The chemical problem at this site on the head-tail adaptor protein from Falsirhodobacter was how to cover an exposed tryptophan and the edge of a strand on a surface crowded with arginines. Arginine can be approached in two ways, since it has both a charged tip and a largely nonpolar stem.

Target sequence: MRMNRPLTLETPMDLPDGMGGVRRQWRALGRLWGDVSAGTVREVSGVYRVSVRVRVRAVPEGSASRPMRGQRLRDGTRAFRIRAVTDEGENLICHAEEET

Starting minibinder, 75 residues: MELREVLLEIVASLQSNDLERFKELYEEFKELVEGINLEIFESLKAFFEEAIEEGELSFFYFSPEDVDEVVEEAQ

The structures and binding effects below may be plausible, but all were computed and none was measured. A script chose the mutations and applied each set to the best design so far, called the parent sequence. Target residues are always labelled as such, and all others belong to the binder.

## Mutant 1: F60W+F62M+E65L

In predicted binding, F60W+F62M+E65L made the binder far inferior to the parent sequence. In the parent, loop residues F60 and F62 lay against target R31 and W33, respectively, while E65 on helix 4 touched target R57. The mutant could not be placed reliably on the target, and no single mutation could be blamed.

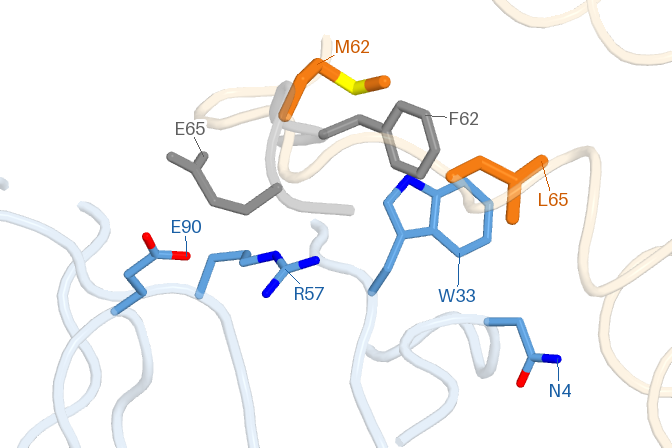
F62M and E65L, with old side chains in gray, new ones in orange, and target N4, W33, R57 and E90 in blue. Only one of the repeated predictions is pictured each time, with dashes for its possible hydrogen bonds; the description keeps to bonds found in a majority of the models.

## Mutant 2: F47A

The F47A variant was predicted to be a much weaker binder than the parent sequence. F47 had reached from helix 3 to target P6, R31 and W33, and with alanine no convincing complex emerged. A methyl group cannot span that patch, so the phenyl ring probably served as a hydrophobic anchor.

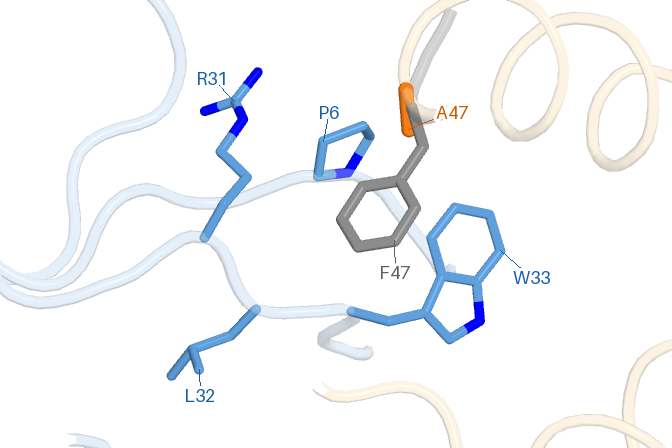
F47A laid onto the parent's pose, beside target P6, R31, L32 and W33.

## Mutant 3: L44R+Y61G+E69H

L44R+Y61G+E69H, modelled against the target, showed a large loss in affinity. L44 on helix 3 had touched target W33, loop residue Y61 had paired its backbone with target R31, and E69 on helix 4 had formed a salt bridge with target R55. No dependable binding mode remained. A charge beside the tryptophan, a floppier loop and the missing acid could each have contributed.

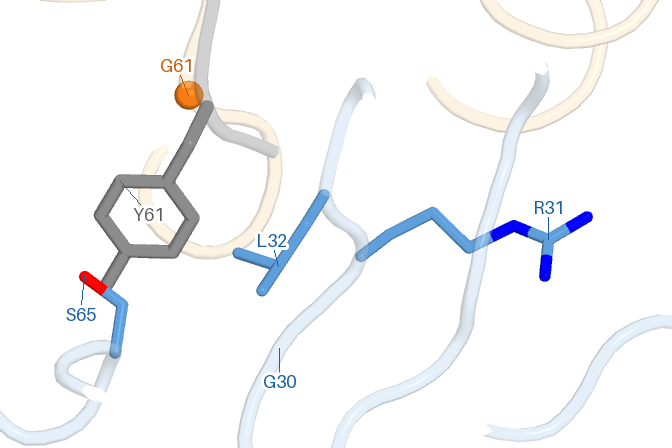
Y61G laid onto the parent's pose, with target G30, R31, L32 and S65.

## Mutant 4: E65G

The computed verdict on E65G was strongly stabilizing for binding, and this mutant became the parent sequence. E65 had rested against target R57, but close to the like charge of target E90. G65 instead hydrogen-bonded to target R57 through its backbone. Removing the side chain likely relieved the repulsion and may have let helix 4 approach more closely.

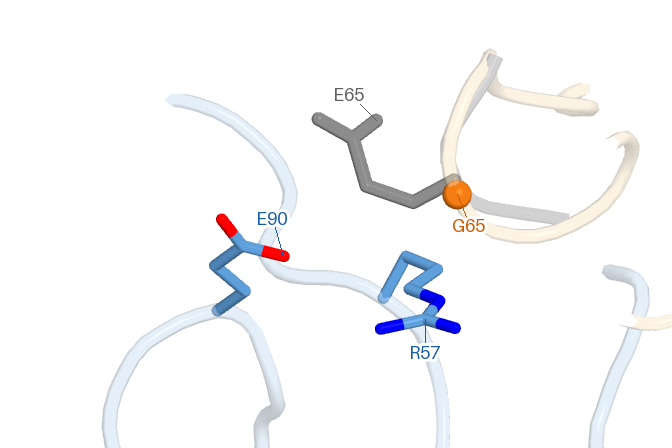
E65G with target R57 and E90.

## Mutant 5: S43G+Y61H+E69D

With S43G+Y61H+E69D, the complex was predicted to form more readily, and all three mutations were carried forward. On helix 3, S43 had leaned on target W33, whereas G43 only grazed target P6 and W33. H61 kept the backbone bond to target R31 and the packing on target L32 and S65, but hydrogen-bonded to target S65 where tyrosine had reached target S63.

The shorter D69 retained salt bridges with target R55 and R57 while giving up target R2 and N4, and binder S63 eased off target R57. These contacts did not clearly explain the gain.

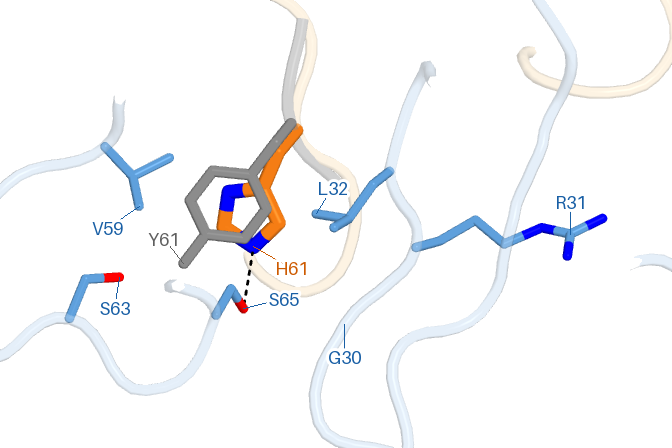
Y61H with target G30, R31, L32, V59, S63 and S65.

## Mutant 6: F47L+F62Y+D66Y

F47L+F62Y+D66Y left the binder far inferior to the parent sequence in modelled binding. F47, F62 and helix 4 residue D66 had all packed around target W33, and the mutant had no trustworthy placement. Shrinking one side chain while enlarging the others plausibly spoiled the fit around the indole.

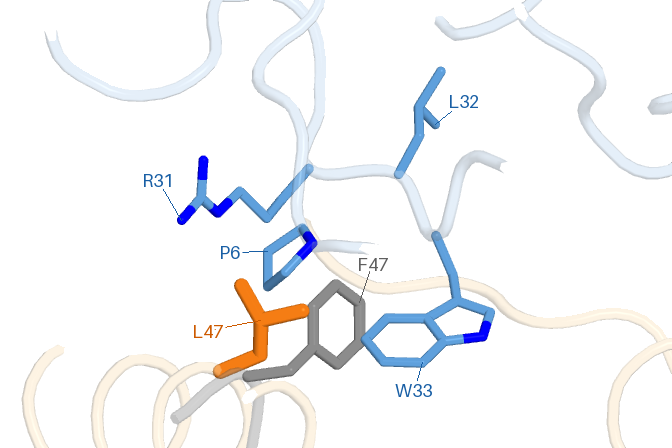
F47L laid onto the parent's pose, near target P6, R31, L32 and W33.

## Mutant 7: I40L+L44A+E50N+F60R

The I40L+L44A+E50N+F60R variant was computed to bind much more weakly than the parent sequence. I40 and L44 on helix 3 had covered target W33, while E50 paired with the charge of target R31 and F60 lay against it. No reliable complex was found. Alanine offered less nonpolar surface, and trading an acid for a base around target R31 may have introduced repulsion.

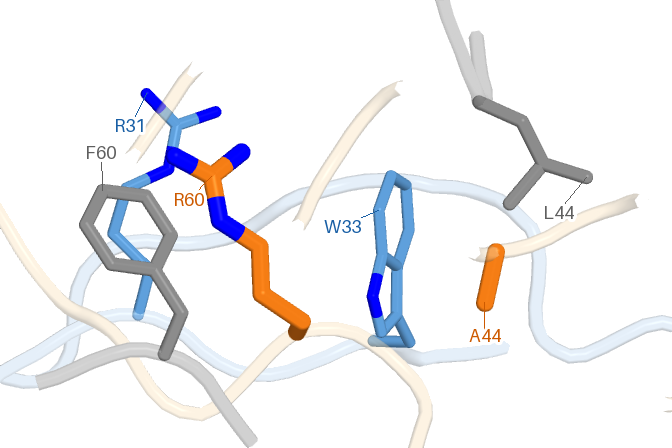
F60R and L44A with target R31 and W33.

## Mutant 8: K23E+G65L+D69E

Assessed against the target, K23E+G65L+D69E gave a large predicted loss in affinity. Position 23 on helix 2 made no lasting target contact either way. L65 kept the backbone bond to target R57 and added packing on target R57 and E90, while E69 gained target R2 and N4 but lost the salt bridge to target R55. D66 also gained a bridge to target R57. Bulk at 65 or the longer acid at 69 may have outweighed the new contacts.

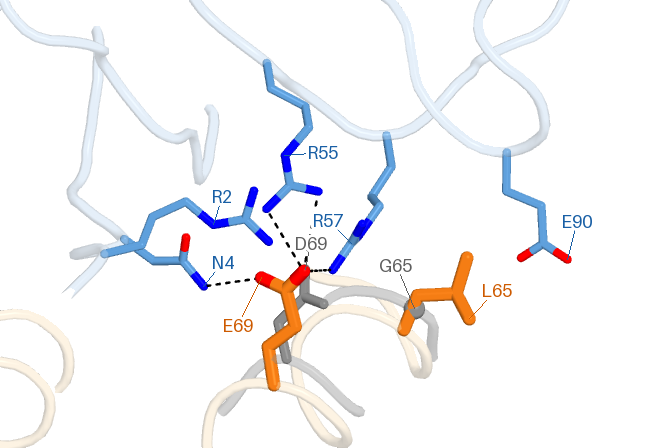
D69E and G65L with target R2, N4, R55, R57 and E90.

## Mutant 9: F47Q+E50K+S63V

For F47Q+E50K+S63V, the prediction was strongly destabilizing for binding. Glutamine put a polar amide where F47 had covered target P6, R31, L32 and W33, and lysine reversed a charge that had paired with target R31. Both seemed likelier causes than the change at loop residue S63, which had only brushed target R57, but there was no credible bound structure to check.

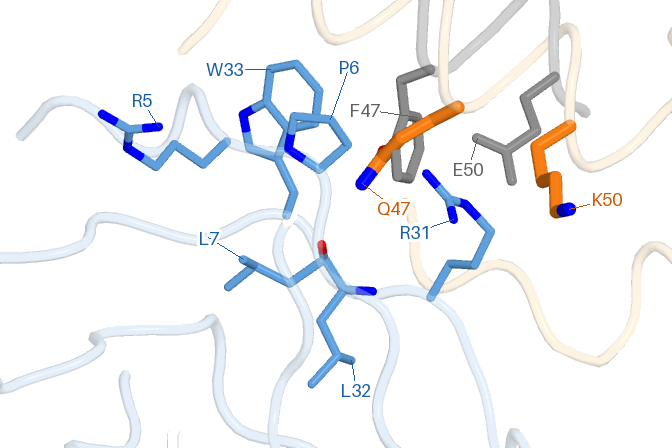
F47Q and E50K with target R5, P6, L7, R31, L32 and W33.

## Mutant 10: V6K+G43S+F47W

After V6K+G43S+F47W, the complex was expected to form far less readily. Position 6 on helix 1 stayed out of steady contact, and S43 only skimmed target W33. W47 still met target P6, R31 and W33 but lost target L32, while D69 gained a hydrogen bond to target N4. The larger ring may have fitted poorly, although such modest contact changes did not fully explain the drop.

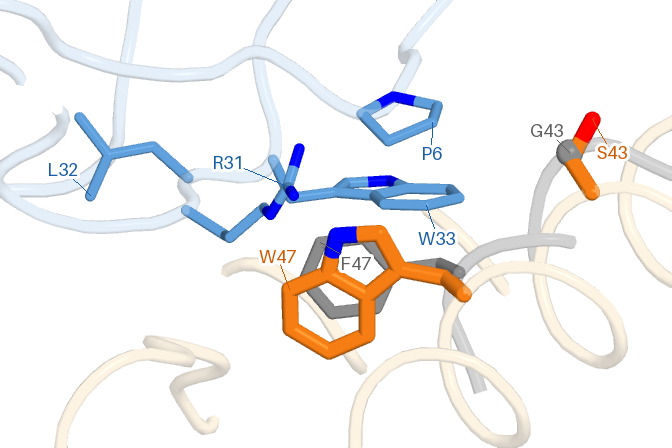
F47W and G43S with target P6, R31, L32 and W33.

## Mutant 11: F47W+F59W+D66T+D69E

In computed binding, F47W+F59W+D66T+D69E was far inferior to the parent sequence. The binder shifted on the target, and W47 added packing and a hydrogen bond at target L7. W59 kept its backbone bond to target R31 but left target A28, L29 and G30 for target S65. T66 lost target R57, and E69 exchanged its bridges to target R55 and R57 for one to target R2.

G65 also lost its bond to target R57, and L44 left target W33. New salt bridges elsewhere apparently could not repay this disruption.

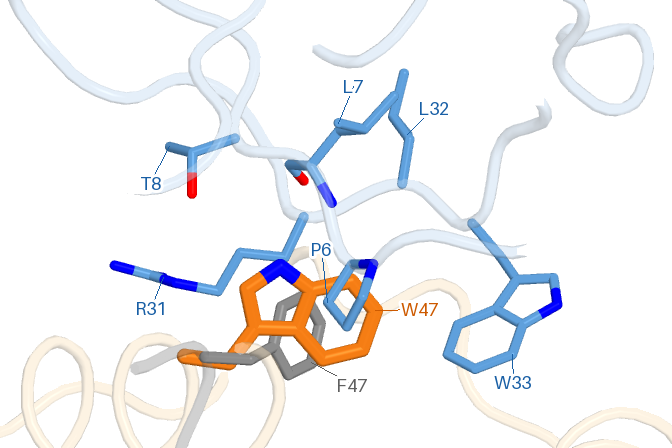
F47W with the old binder laid onto the new pose, showing target P6, L7, T8, R31, L32 and W33.

## Mutant 12: D69I

The D69I variant was a much weaker predicted binder than the parent sequence. Isoleucine settled against target R2 and N4, but the salt bridges to target R55 and R57 disappeared, as did the backbone bond from G65 to target R57. This single mutation suggested that nonpolar packing could not replace a carboxylate among these arginines.

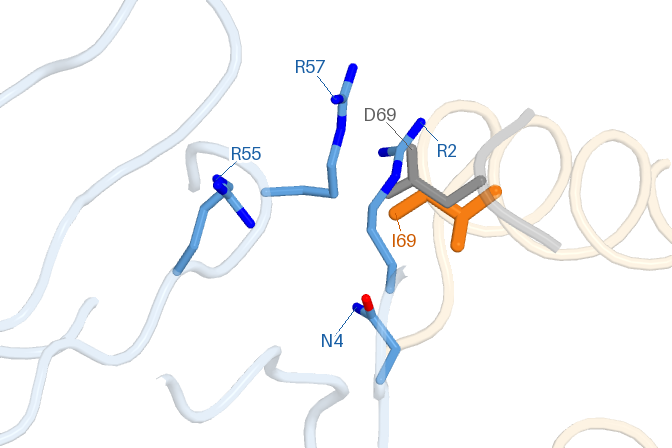
D69I with target R2, N4, R55 and R57.

## Mutant 13: E39D+L44V+F60A

E39D+L44V+F60A, modelled with the target, showed a loss in affinity. On helix 3, D39 lost a faint contact with target M3, while V44 still reached target W33, now joined by V70. A60 hardly met target R31, where phenylalanine had packed. Losing that ring was a plausible cost, though all three side chains shrank together.

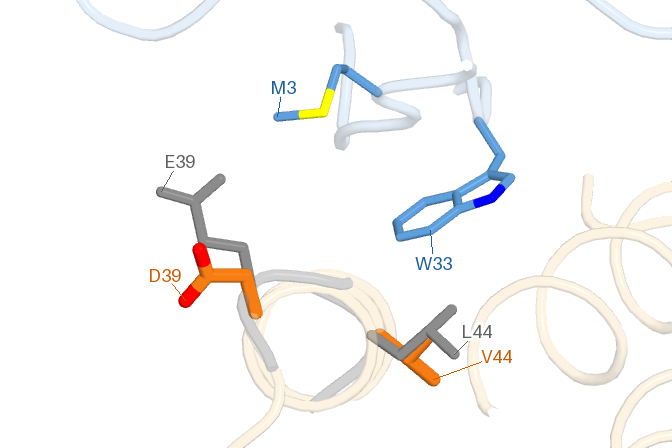
L44V and E39D with target M3 and W33.

## Mutant 14: K45R+A46E+E50D+E73Q

K45R+A46E+E50D+E73Q was computed to be stabilizing for binding and became the parent sequence. On helix 3, position 45 remained without steady contact, and D50 preserved the salt bridge to target R31. Unlike alanine, E46 reached the target, resting on target P6 and also pairing with target R31.

On helix 4, E73 had only grazed target M1 and R2, whereas Q73 packed on target M3 and N4 and hydrogen-bonded to the latter's backbone and side chain, as suits an amide that can both donate and accept. Elsewhere, I40 gained target M3, V70 gained target W33, and E72 bridged to target R2. Either helix could have supplied the benefit.

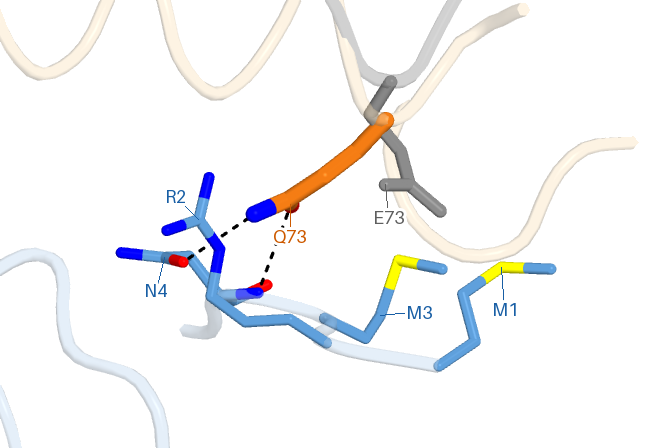
E73Q with target M1, R2, M3 and N4.

## Mutant 15: D50L+F59Q+F60M

With D50L+F59Q+F60M, the complex was predicted to form much less readily. L50 could not keep the salt bridge to target R31, and E46 lost its own, although E54 picked one up. Q59 retained its backbone bond but stopped packing on target A28 and R31, while M60 still lay against target R31. G65 lost its bond to target R57. Poorer charge pairing and thinner coverage of the strand may both have mattered.

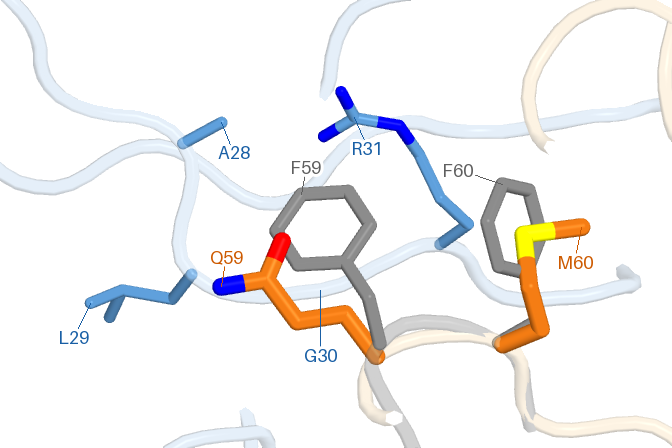
F59Q and F60M with target A28, L29, G30 and R31.

## Mutant 16: D69E

For binding the target, D69E was predicted to be inferior to the parent sequence. Both acids bridged to target R2, R55 and R57, so charge pairing at this position did not explain it. Elsewhere, I40 lost target M3, V70 lost target W33, and D66 switched from packing on target R57 to a salt bridge. The extra methylene perhaps nudged the helices out of their preferred seating.

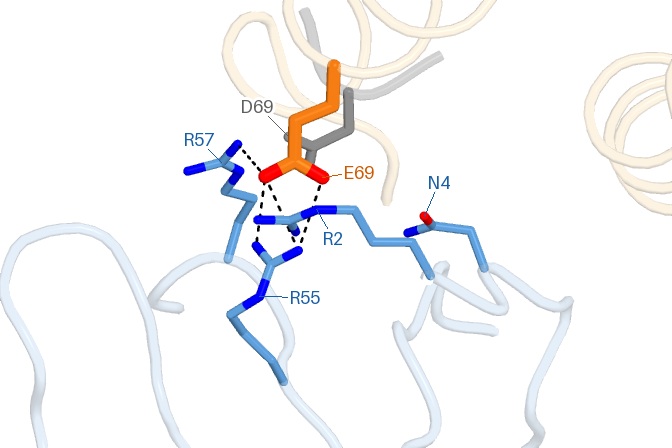
D69E with target R2, N4, R55 and R57.

## Mutant 17: I40V+F59W+S63A

The I40V+F59W+S63A variant was expected to bind more weakly than the parent sequence. V40 lost target M3 and scarcely reached target W33. W59 held target A28, L29 and G30 and the backbone bond to target R31, but no longer packed on that arginine. A63 and D66 gained contacts with target R57, while E72 and Q73 loosened their hold on the target's N-terminus. The losses presumably outweighed the gains.

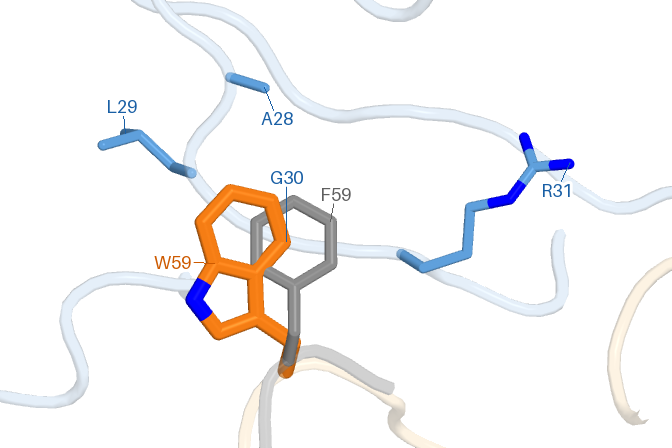
F59W with target A28, L29, G30 and R31.

## What the predictions favored

The best design was mutant 14, with far better predicted binding than the start and a confidently modelled interface. It carried S43G+K45R+A46E+E50D+Y61H+E65G+E69D+E73Q.

Final sequence: MELREVLLEIVASLQSNDLERFKELYEEFKELVEGINLEIFEGLREFFEDAIEEGELSFFHFSPGDVDDVVEQAQ

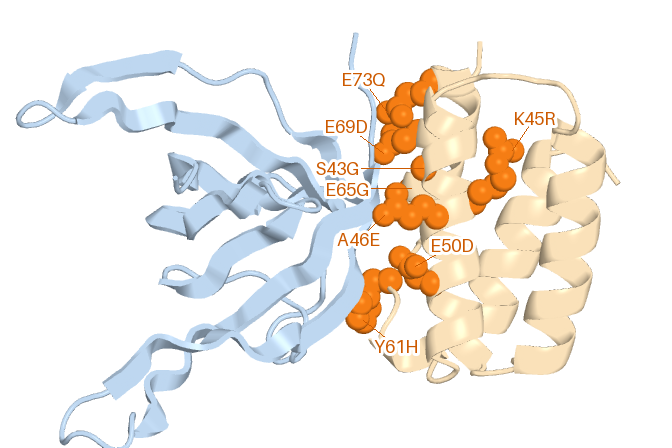
The whole final complex, with the target in pale blue, the binder in pale orange and side chains that differ from the start as orange spheres.

The predictions favored a nonpolar core around target W33, built from F47 with I40, L44, F62 and V70. Beside it, F59 and H61 paired their backbones with target R31, while phenylalanines at 59 and 60 covered that strand. Around this core, they favored acids at 46 and 50 facing target R31, aspartate at 69 among target R2, R55 and R57, glycine at 65, and E72 and Q73 along the target's N-terminus.

The evidence was cleanest for F47, G65 and D69, each tested by a single mutation, while the other preferences rested on combined mutations or contacts alone. The predictions argued against truncating F47, placing glutamate at 65 near target E90, and lengthening or removing the acid at 69. With less certainty, they also disfavored other replacements for F47 or F59, even tryptophan, as well as leucine at 65 and smaller side chains at 40, 44 and 60.